A binder to this site on the putative Se/S carrier protein-like domain-containing protein faced a mixed chemical problem. Aromatic rings lay on a largely helical surface among lysine, serine and acidic side chains, and covering the rings risked taking water away from their polar neighbours. No binding was measured here: all structures and outcomes were computed predictions.

Target sequence: MKKEYVLAFSSFYKASYAQEKLAEHGMRAAVRKLPPELMKSCGYALYLVTSSIQSAADILEKNEIDFRGAYEIGDTGGKNVYRRVL

Starting nanobody sequence: QVQLQESGGGLVQPGGSLRLSCAASGFTVSTAFMSWVRQAPGEGREWVSSILGPRATIYYADSVKGRFTIARDNVKNTLYLLMDSLKSDDTAVYYCARPQMRRRREFISWGQGTQVTVSS

Here is the predicted structure of the unmutated complex.
């Protein structure tokens, strides 16, 4: 079952490099600014729909790309809610 | 040896246009992640635009969308920034940048910068 996730990165380059590596493995993702609900400091987000967020994390680890966290996106009353899963 | 050399800056009136160039050596622009970054007087550096890797994915800062175009020429190994509808807020030193990942760390190669001044 596919779910929507946000991976948080400290820089635009890291997020876009991660996007490139995920694309090489057939995982489509989009780079955006980090949503306000997760914005503790300047940051960038990689939005991903997948049945396995762990598979995405494993690809990033193999390519030595650090991220600050992965969040599952839920919807409550028309508002996005974020649950940290990594 | 990675080298980046910007050119094409100058003085222009509001509404005018400029094309900035960044000649690169020591690597291939068409396969690299390349960025333009600017620094206005008294301010920090502000990301402007990027063109990424062989797929040439392009991003722009909101402040320049619809006015600036990033491009590259693989034959000349050169990165470009085409600037239209220039405003006084665009006055800055413009830098060509090449970030790289090395052992989980981001390293950025910078050019010397080229001055763009927009004034009436």
């Amino acid at each position: 079952m596919k779910k929507e996730y946000v991976l948080a990165f400290s820089s635009f380059y890291k997020a876009s490099y991660a996007q490139e590596k995920l694309a090489e493995h057939g995982m489509r993702a989009a780079v955006r600014k980090l949503p306000p609900e997760l914005m503790k400091s300047c940051g960038y987000a990689l939005y991903l729909v997948t049945s396995s967020i762990q598979s995405a994390a494993d690809i990033l680890e193999k390519n030595e790309i650090d991220f600050r966290g992965a969040y599952e996106i839920g919807d409550t009353g028309g508002k996005n809610v974020y649950r940290r899963v990594l | 040896q990675v080298q980046l050399q910007e050119s094409g800056g100058g003085l222009v009136q509001p509404g005018g246009s400029l094309r900035l160039s960044c000649a690169a050596s020591g690597f291939t622009v068409s396969t690299a992640f390349m960025s333009w970054v600017r620094q206005a007087p008294g301010e920090g550096r502000e990301w402007v635009s990027s063109i990424l890797g062989p797929r040439a994915t392009i991003y722009y800062a909101d402040s320049v969308k619809g006015r600036f175009t990033i491009a590259r020429d693989n034959v000349k190994n050169t990165l470009y920034l085409l600037m239209d509808s220039l405003k006084s807020d665009d006055t800055a030193v413009y830098y060509c940048a090449r970030p790289q990942m090395r052992r989980r760390r981001e390293f950025i190669s910078w050019g010397q910068g080229t001055q763009v001044t927009v004034s009436s």

Residues are numbered sequentially along each chain, not by an antibody scheme, and all mutations belong to the binder, whose binding loops are CDR1, CDR2 and CDR3. Each mutant was made from, and compared with, the best design so far, called the baseline.

The first mutant was F33→W + P54→Q + R103→Y + R104→K. F33 in CDR1 had rested against target Y13, S16, Y17 and E20, and R104 in CDR3 had formed salt bridges with target E61 and D66. P54 and R103 had only grazed the surface. The combination was predicted to be damaging and was dropped. No reliable binding pose emerged, so the loss could not be traced to any one mutation.

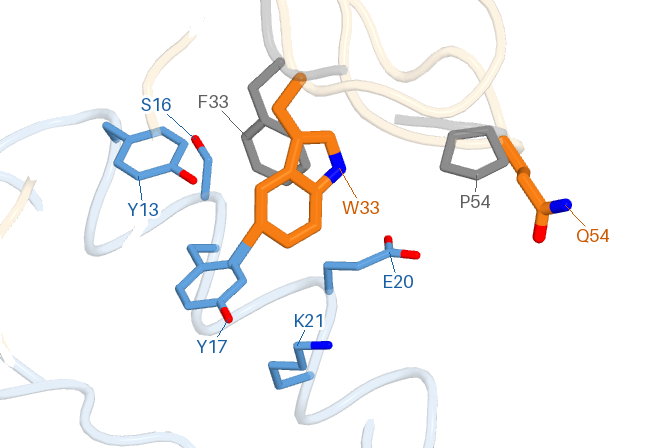
F33→W + P54→Q near target Y13, S16, Y17 and E20, with old side chains in gray, new ones in orange and target residues in blue. In every panel, a dashed line is a polar contact in that particular model; the discussion ignores those that don't recur across predictions.

M101→F replaced a CDR3 methionine that lay across target Y13, K14 and Y17. The calculation disfavored it and could not place the binder with confidence. A rigid ring may have fitted poorly where a flexible chain could bend around the tyrosines.

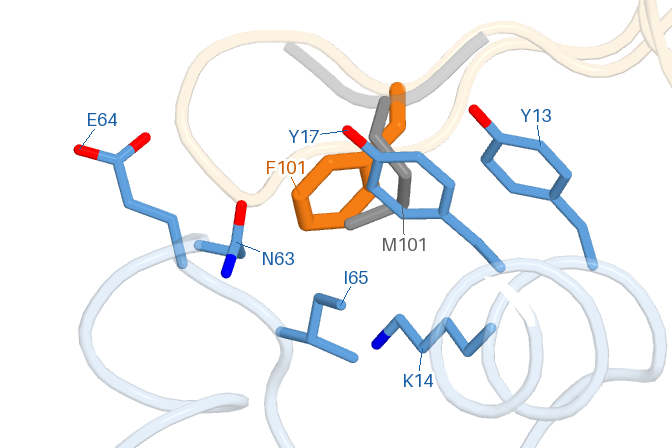
M101→F beside target Y13, K14 and Y17.

P54→R + Q100→K added positive charge at the rim, where P54 in CDR2 had brushed target E20 and Q100 in CDR3 had brushed target Y13. The pair was predicted to be tolerated, with no gain, and the baseline stayed. R54 found no lasting partner and K100 remained marginal. A positive charge near an acid did not guarantee a salt bridge.

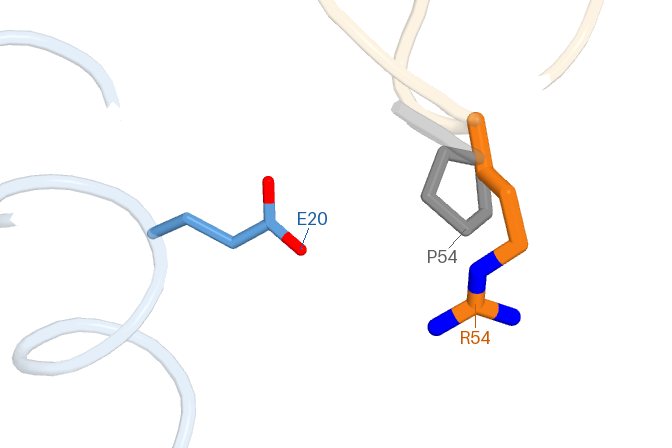
P54→R with target E20.

F33→L + R103→K + R104→H + E106→Q altered the ring on the target helix, the peripheral R103, the salt-bridging R104, and a CDR3 glutamate that had hydrogen-bonded to target S11 and leaned on Y13. This mutant was predicted to destabilize the complex. Its pose was uncertain, leaving lost aromatic surface and lost charge as possible but unseparated causes.

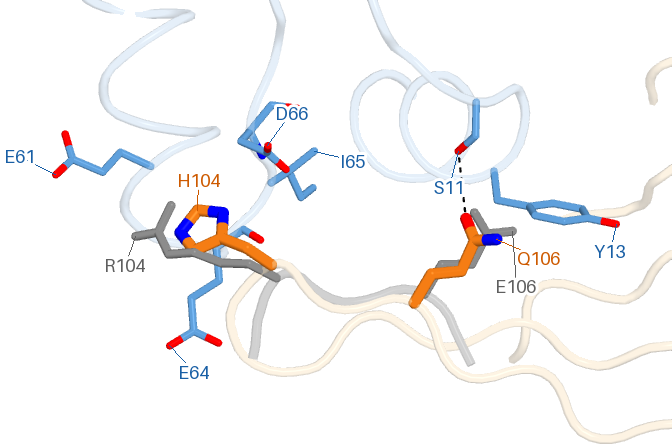
R104→H + E106→Q with target S11, Y13, E61 and D66.

In M101→W + E106→L, both original residues had touched target Y13, with M101 also reaching K14 and Y17, and E106 bonding to S11. The predicted effect was damaging, and no dependable pose was found. Tryptophan might have crowded the site, as suspected for phenylalanine, while a leucine side chain cannot accept a hydrogen bond.

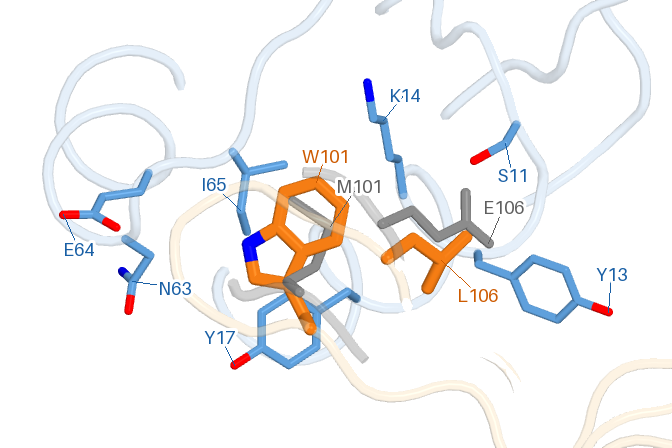
M101→W + E106→L near target S11, Y13, K14 and Y17.

Y59→E + R103→Y changed a CDR2 tyrosine that had contacted target F12 and V31 and hydrogen-bonded to Q19, along with the arginine skimming target E64. The calculation disfavored the pair and gave no trustworthy arrangement. Putting a carboxylate beside nonpolar side chains was a plausible cost, though it was not tested alone.

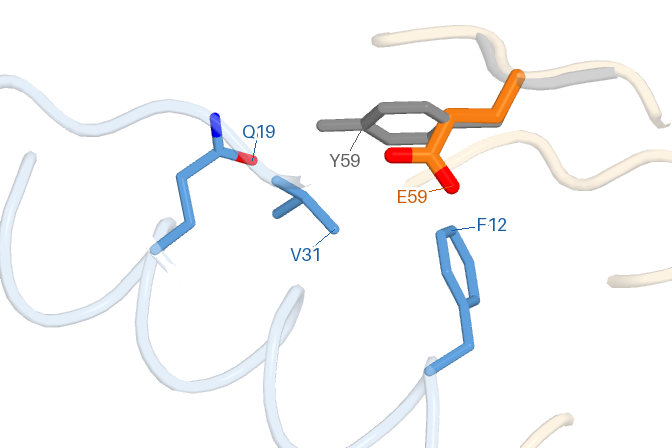
Y59→E, laid onto the baseline pose, with target F12, Q19 and V31.

R103→G removed the side chain that had barely reached target E64. It was predicted to be advantageous and became the baseline. The pose shifted, and the G103 backbone hydrogen-bonded to target K14 and D66. Binder W47 gained contact with target Y13, and binder L52 and T57 with target E20, while R104 lost its salt bridges. Glycine's small size and backbone freedom probably let the loop settle closer.

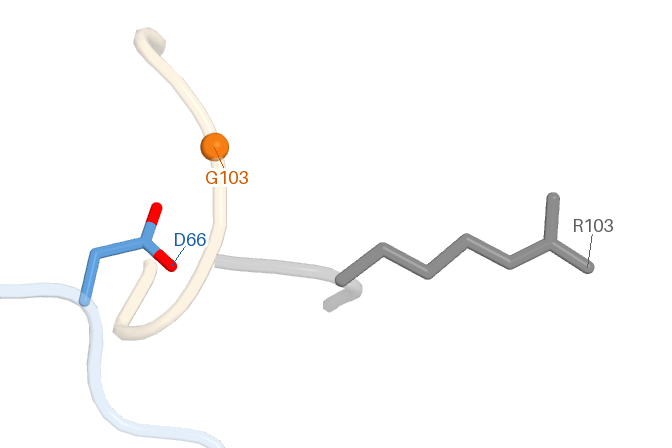
R103→G near target D66, with the old binder laid onto the new pose.

Next came A56→G + P99→I + M101→I + F107→H. A56 had no regular contact, whereas P99, M101 and F107 all lay against target Y13. M101 also touched target K14 and Y17 and shared a backbone hydrogen bond with D66. The set was predicted to be neutral and was not kept. Both isoleucines preserved the packing and G103 gained a backbone bond to target E64, but H107 lost contact and binder R102 gave up a salt bridge to target E61. Gains and losses may have cancelled.

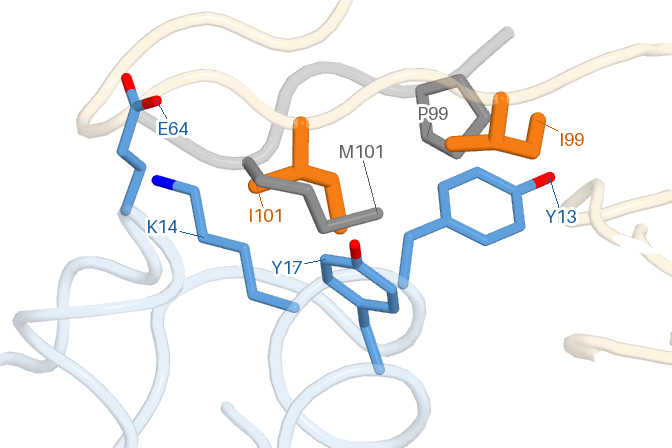
P99→I + M101→I with target Y13, K14, Y17 and E64.

L52→I + P99→I + M101→I + F107→H repeated those CDR3 mutations around target Y13, this time with a change to the CDR2 leucine lying on target Y17 and E20. Predicted to stabilize the complex, all four were carried forward. I52 met target S16 and E20, I101 extended its reach to target I65, and binder R55 settled against target E24. The contrast with the previous mutant pointed toward I52, although the two also differed at position 56.

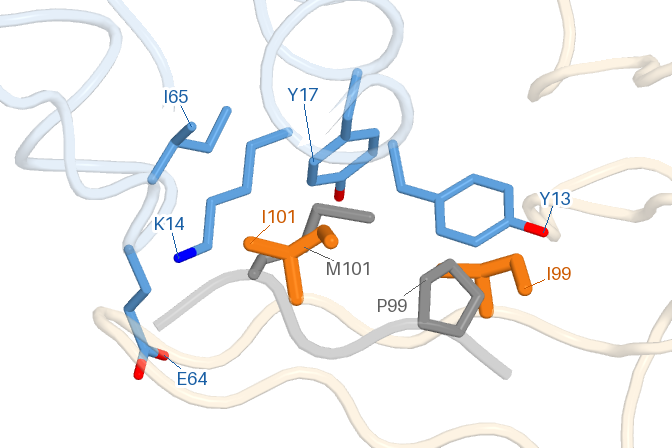
P99→I + M101→I with target Y13, K14, Y17 and I65.

R102→T shortened a CDR3 residue that by now only grazed target E64. The calculation disfavored the change. T102 was equally peripheral, while binder I101 lost target I65 and binder R104 regained a salt bridge to target D66. The contacts offered no clear explanation, though removing positive charge near an acidic loop could have mattered.

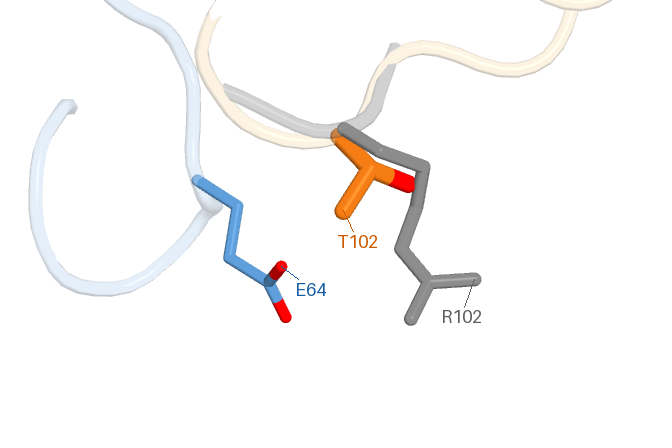
R102→T beside target E64.

I99→M exchanged a branched side chain resting on target Y13 for a longer, unbranched one. It was predicted to be severely damaging, and the binder could no longer be placed reliably. Since both residues are hydrophobic, this position seemed to depend on a compact shape, which the original proline also had.

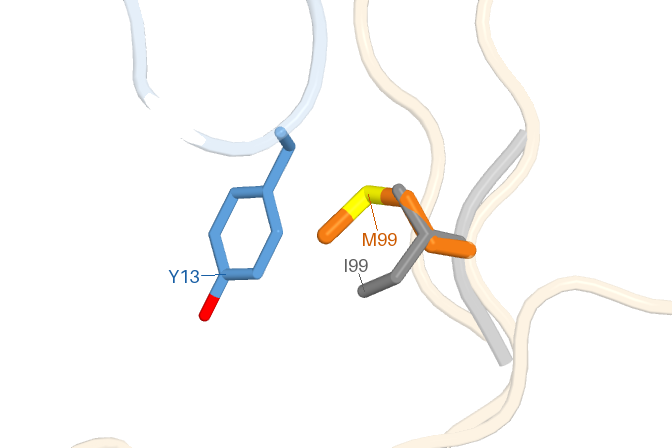
I99→M beside target Y13.

I52→Y introduced an aromatic ring where isoleucine had touched target S16 and E20. The mutation was predicted to destabilize the complex greatly. No convincing pose remained, suggesting too little room for tyrosine against the helix.

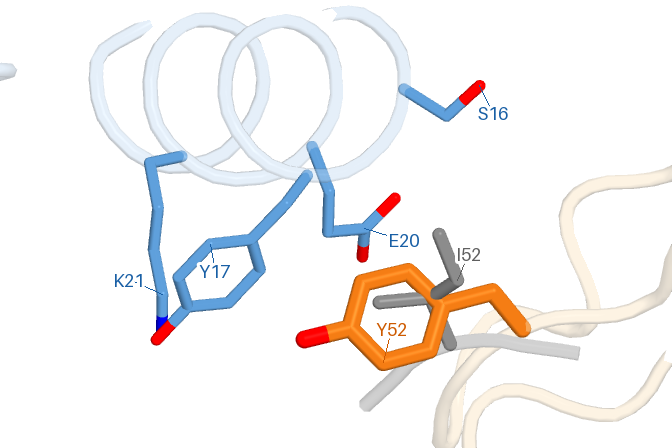
I52→Y with target S16, Y17, E20 and K21.

F33→V trimmed the CDR1 residue that spanned target Y13 and Y17. It was strongly disfavored by the calculation. Valine kept Y17 but lost Y13, and packing also lapsed between binder Y59 and target Q19 and between binder I101 and target I65. The phenyl ring's reach across both tyrosines probably helped seat the wider interface.

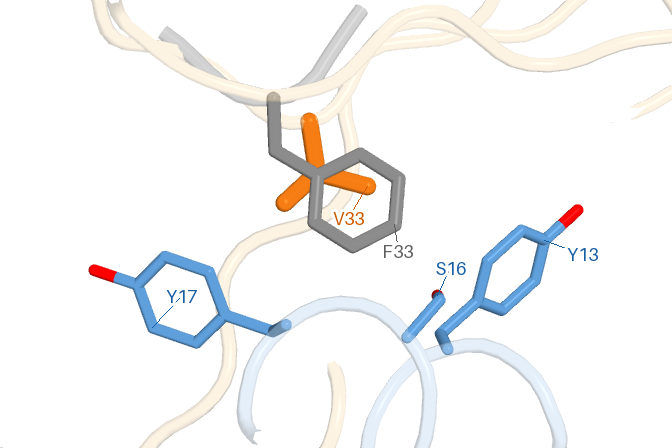
F33→V with target Y13, S16 and Y17.

A56→G + I58→T changed two CDR2 residues with no persistent target contact. The pair was predicted to be advantageous and joined the baseline. Neither new residue engaged the target, but binder F33 gained target S16, I52 gained target Y17, and R55 hydrogen-bonded to the backbone of target A23. Some packing was lost, including that of binder Y59 on target F12. The benefit was presumably indirect, through loop shape, and could not be assigned to either mutation alone.

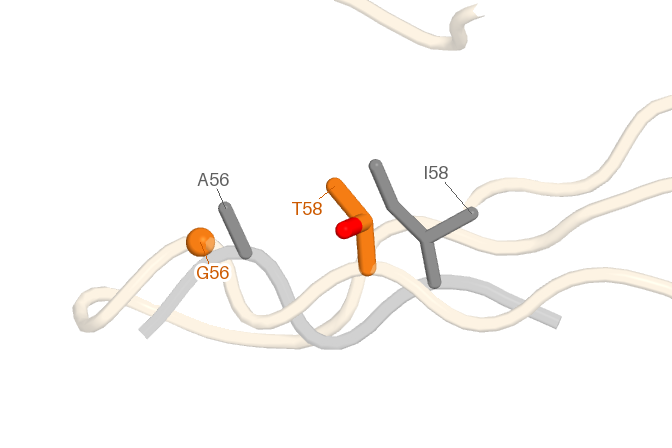
A56→G + I58→T, with no target residue close enough to be drawn.

I52→L + I99→V altered the isoleucine on target S16, Y17 and E20 and the one on target Y13. The prediction was a large destabilization. V99 still touched Y13, but L52 lost Y17, and binder R55 let go of the target's A23 backbone and E24. Moving a branch and removing a methyl group apparently sufficed, together, to disturb the fit.

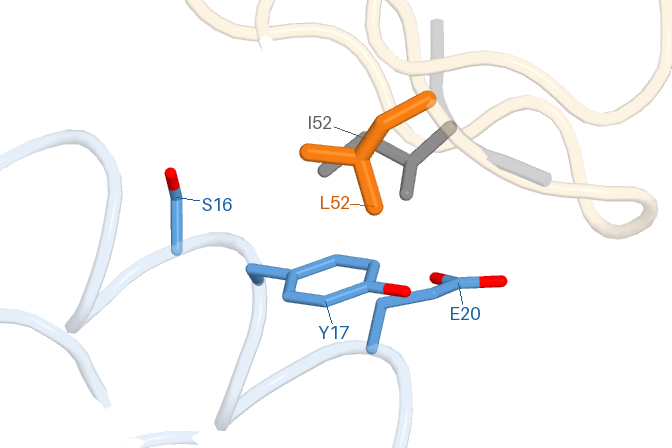
I52→L with target S16, Y17 and E20.

V29→I + I52→L + I101→F + E106→I spanned all three loops. V29 had made no steady contact, I52 had lain on the target helix, I101 had touched target Y13, K14, Y17 and I65, and E106 had engaged target S11 and Y13. The calculation heavily disfavored this mutant. L52 lost Y17, F101 lost I65, and I106 touched target K14 with no bond to S11. Any of these losses could have contributed.

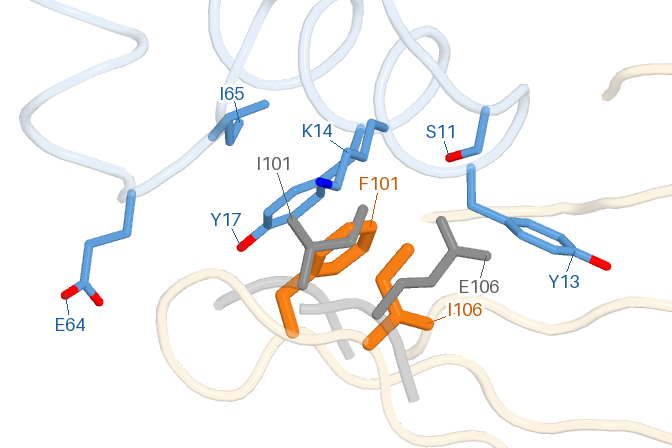
I101→F + E106→I with target S11, Y13, K14, Y17 and I65.

I52→V took a single carbon from the side chain contacting target S16, Y17 and E20. This was predicted to be damaging. Valine no longer reached S16, and hydrogen bonds from binder R55 to target A23 and from binder Y59 to target E20 disappeared. Valine branches as isoleucine does, so length appeared to matter as well.

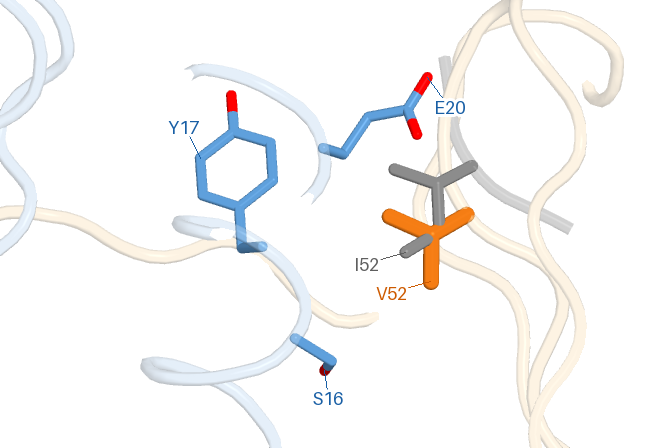
I52→V with target S16, Y17 and E20.

F33→G + P54→A + R55→Q + R104→L changed the ring on target Y13, S16 and Y17, a proline skimming target E24, and two arginines. R55 had formed a salt bridge with target E20 and contacted A23 and E24, while R104 had lain on target D66 and bonded through its backbone to K14. The mutant was predicted to be highly damaging and yielded no reliable pose. Losing the ring was a likely contributor, given the valine result, but the other mutations may have shared the blame.

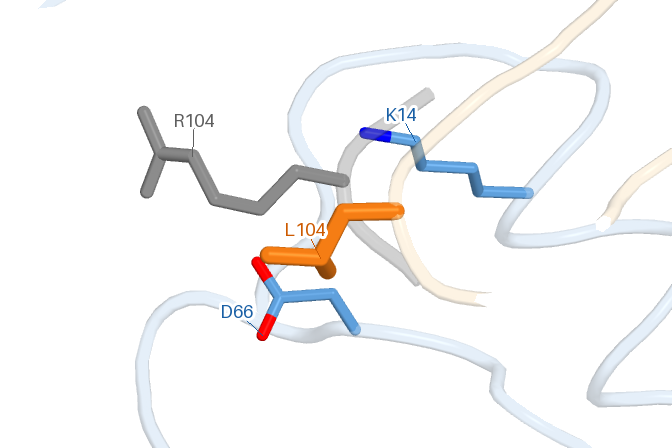
R104→L, laid onto the baseline pose, with target K14 and D66.

The best design overall carried L52→I + A56→G + I58→T + P99→I + M101→I + R103→G + F107→H. The calculation favored it over the start by a wide margin and modelled its interface with confidence.

Final sequence: QVQLQESGGGLVQPGGSLRLSCAASGFTVSTAFMSWVRQAPGEGREWVSSIIGPRGTTYYADSVKGRFTIARDNVKNTLYLLMDSLKSDDTAVYYCARIQIRGRREHISWGQGTQVTVSS

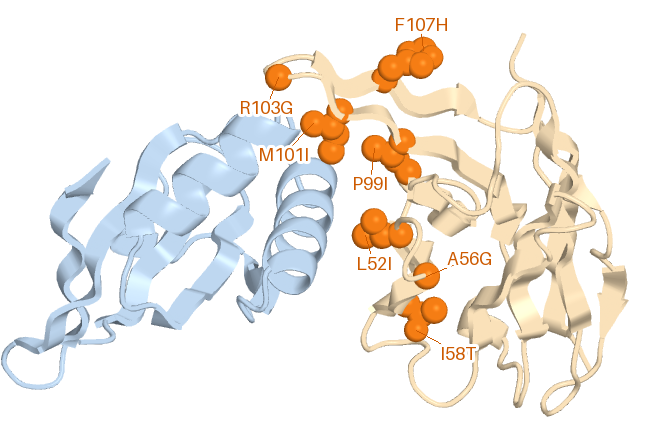
The whole final complex, with the target in pale blue, the binder in pale orange and side chains that differ from the start as orange spheres.

The predictions favored a binder that surrounded target Y13 and Y17 with closely sized hydrophobic side chains: phenylalanine at 33 and isoleucine at 52, 99 and 101. Binder I108 added cover on target Y13, and framework W47 on target F12. Polar groups bordered this core, with binder R55, T57 and Y59 engaging target E20, and binder E106 bonding to target S11. Glycine was preferred at 103, where the binder's backbone met the target's acidic loop, as were arginine over threonine at 102 and the pair G56 and T58 in CDR2.

The calculations argued against aromatic bulk at binder positions 52 and 101, shrinking 33 or 52, and methionine at 99. Replacing E106 was also disfavored, though it was tested only alongside other mutations. Overall, the predictions favored a close fit around the target's tyrosines and backbone hydrogen bonds beside them, even at the price of the original salt bridges.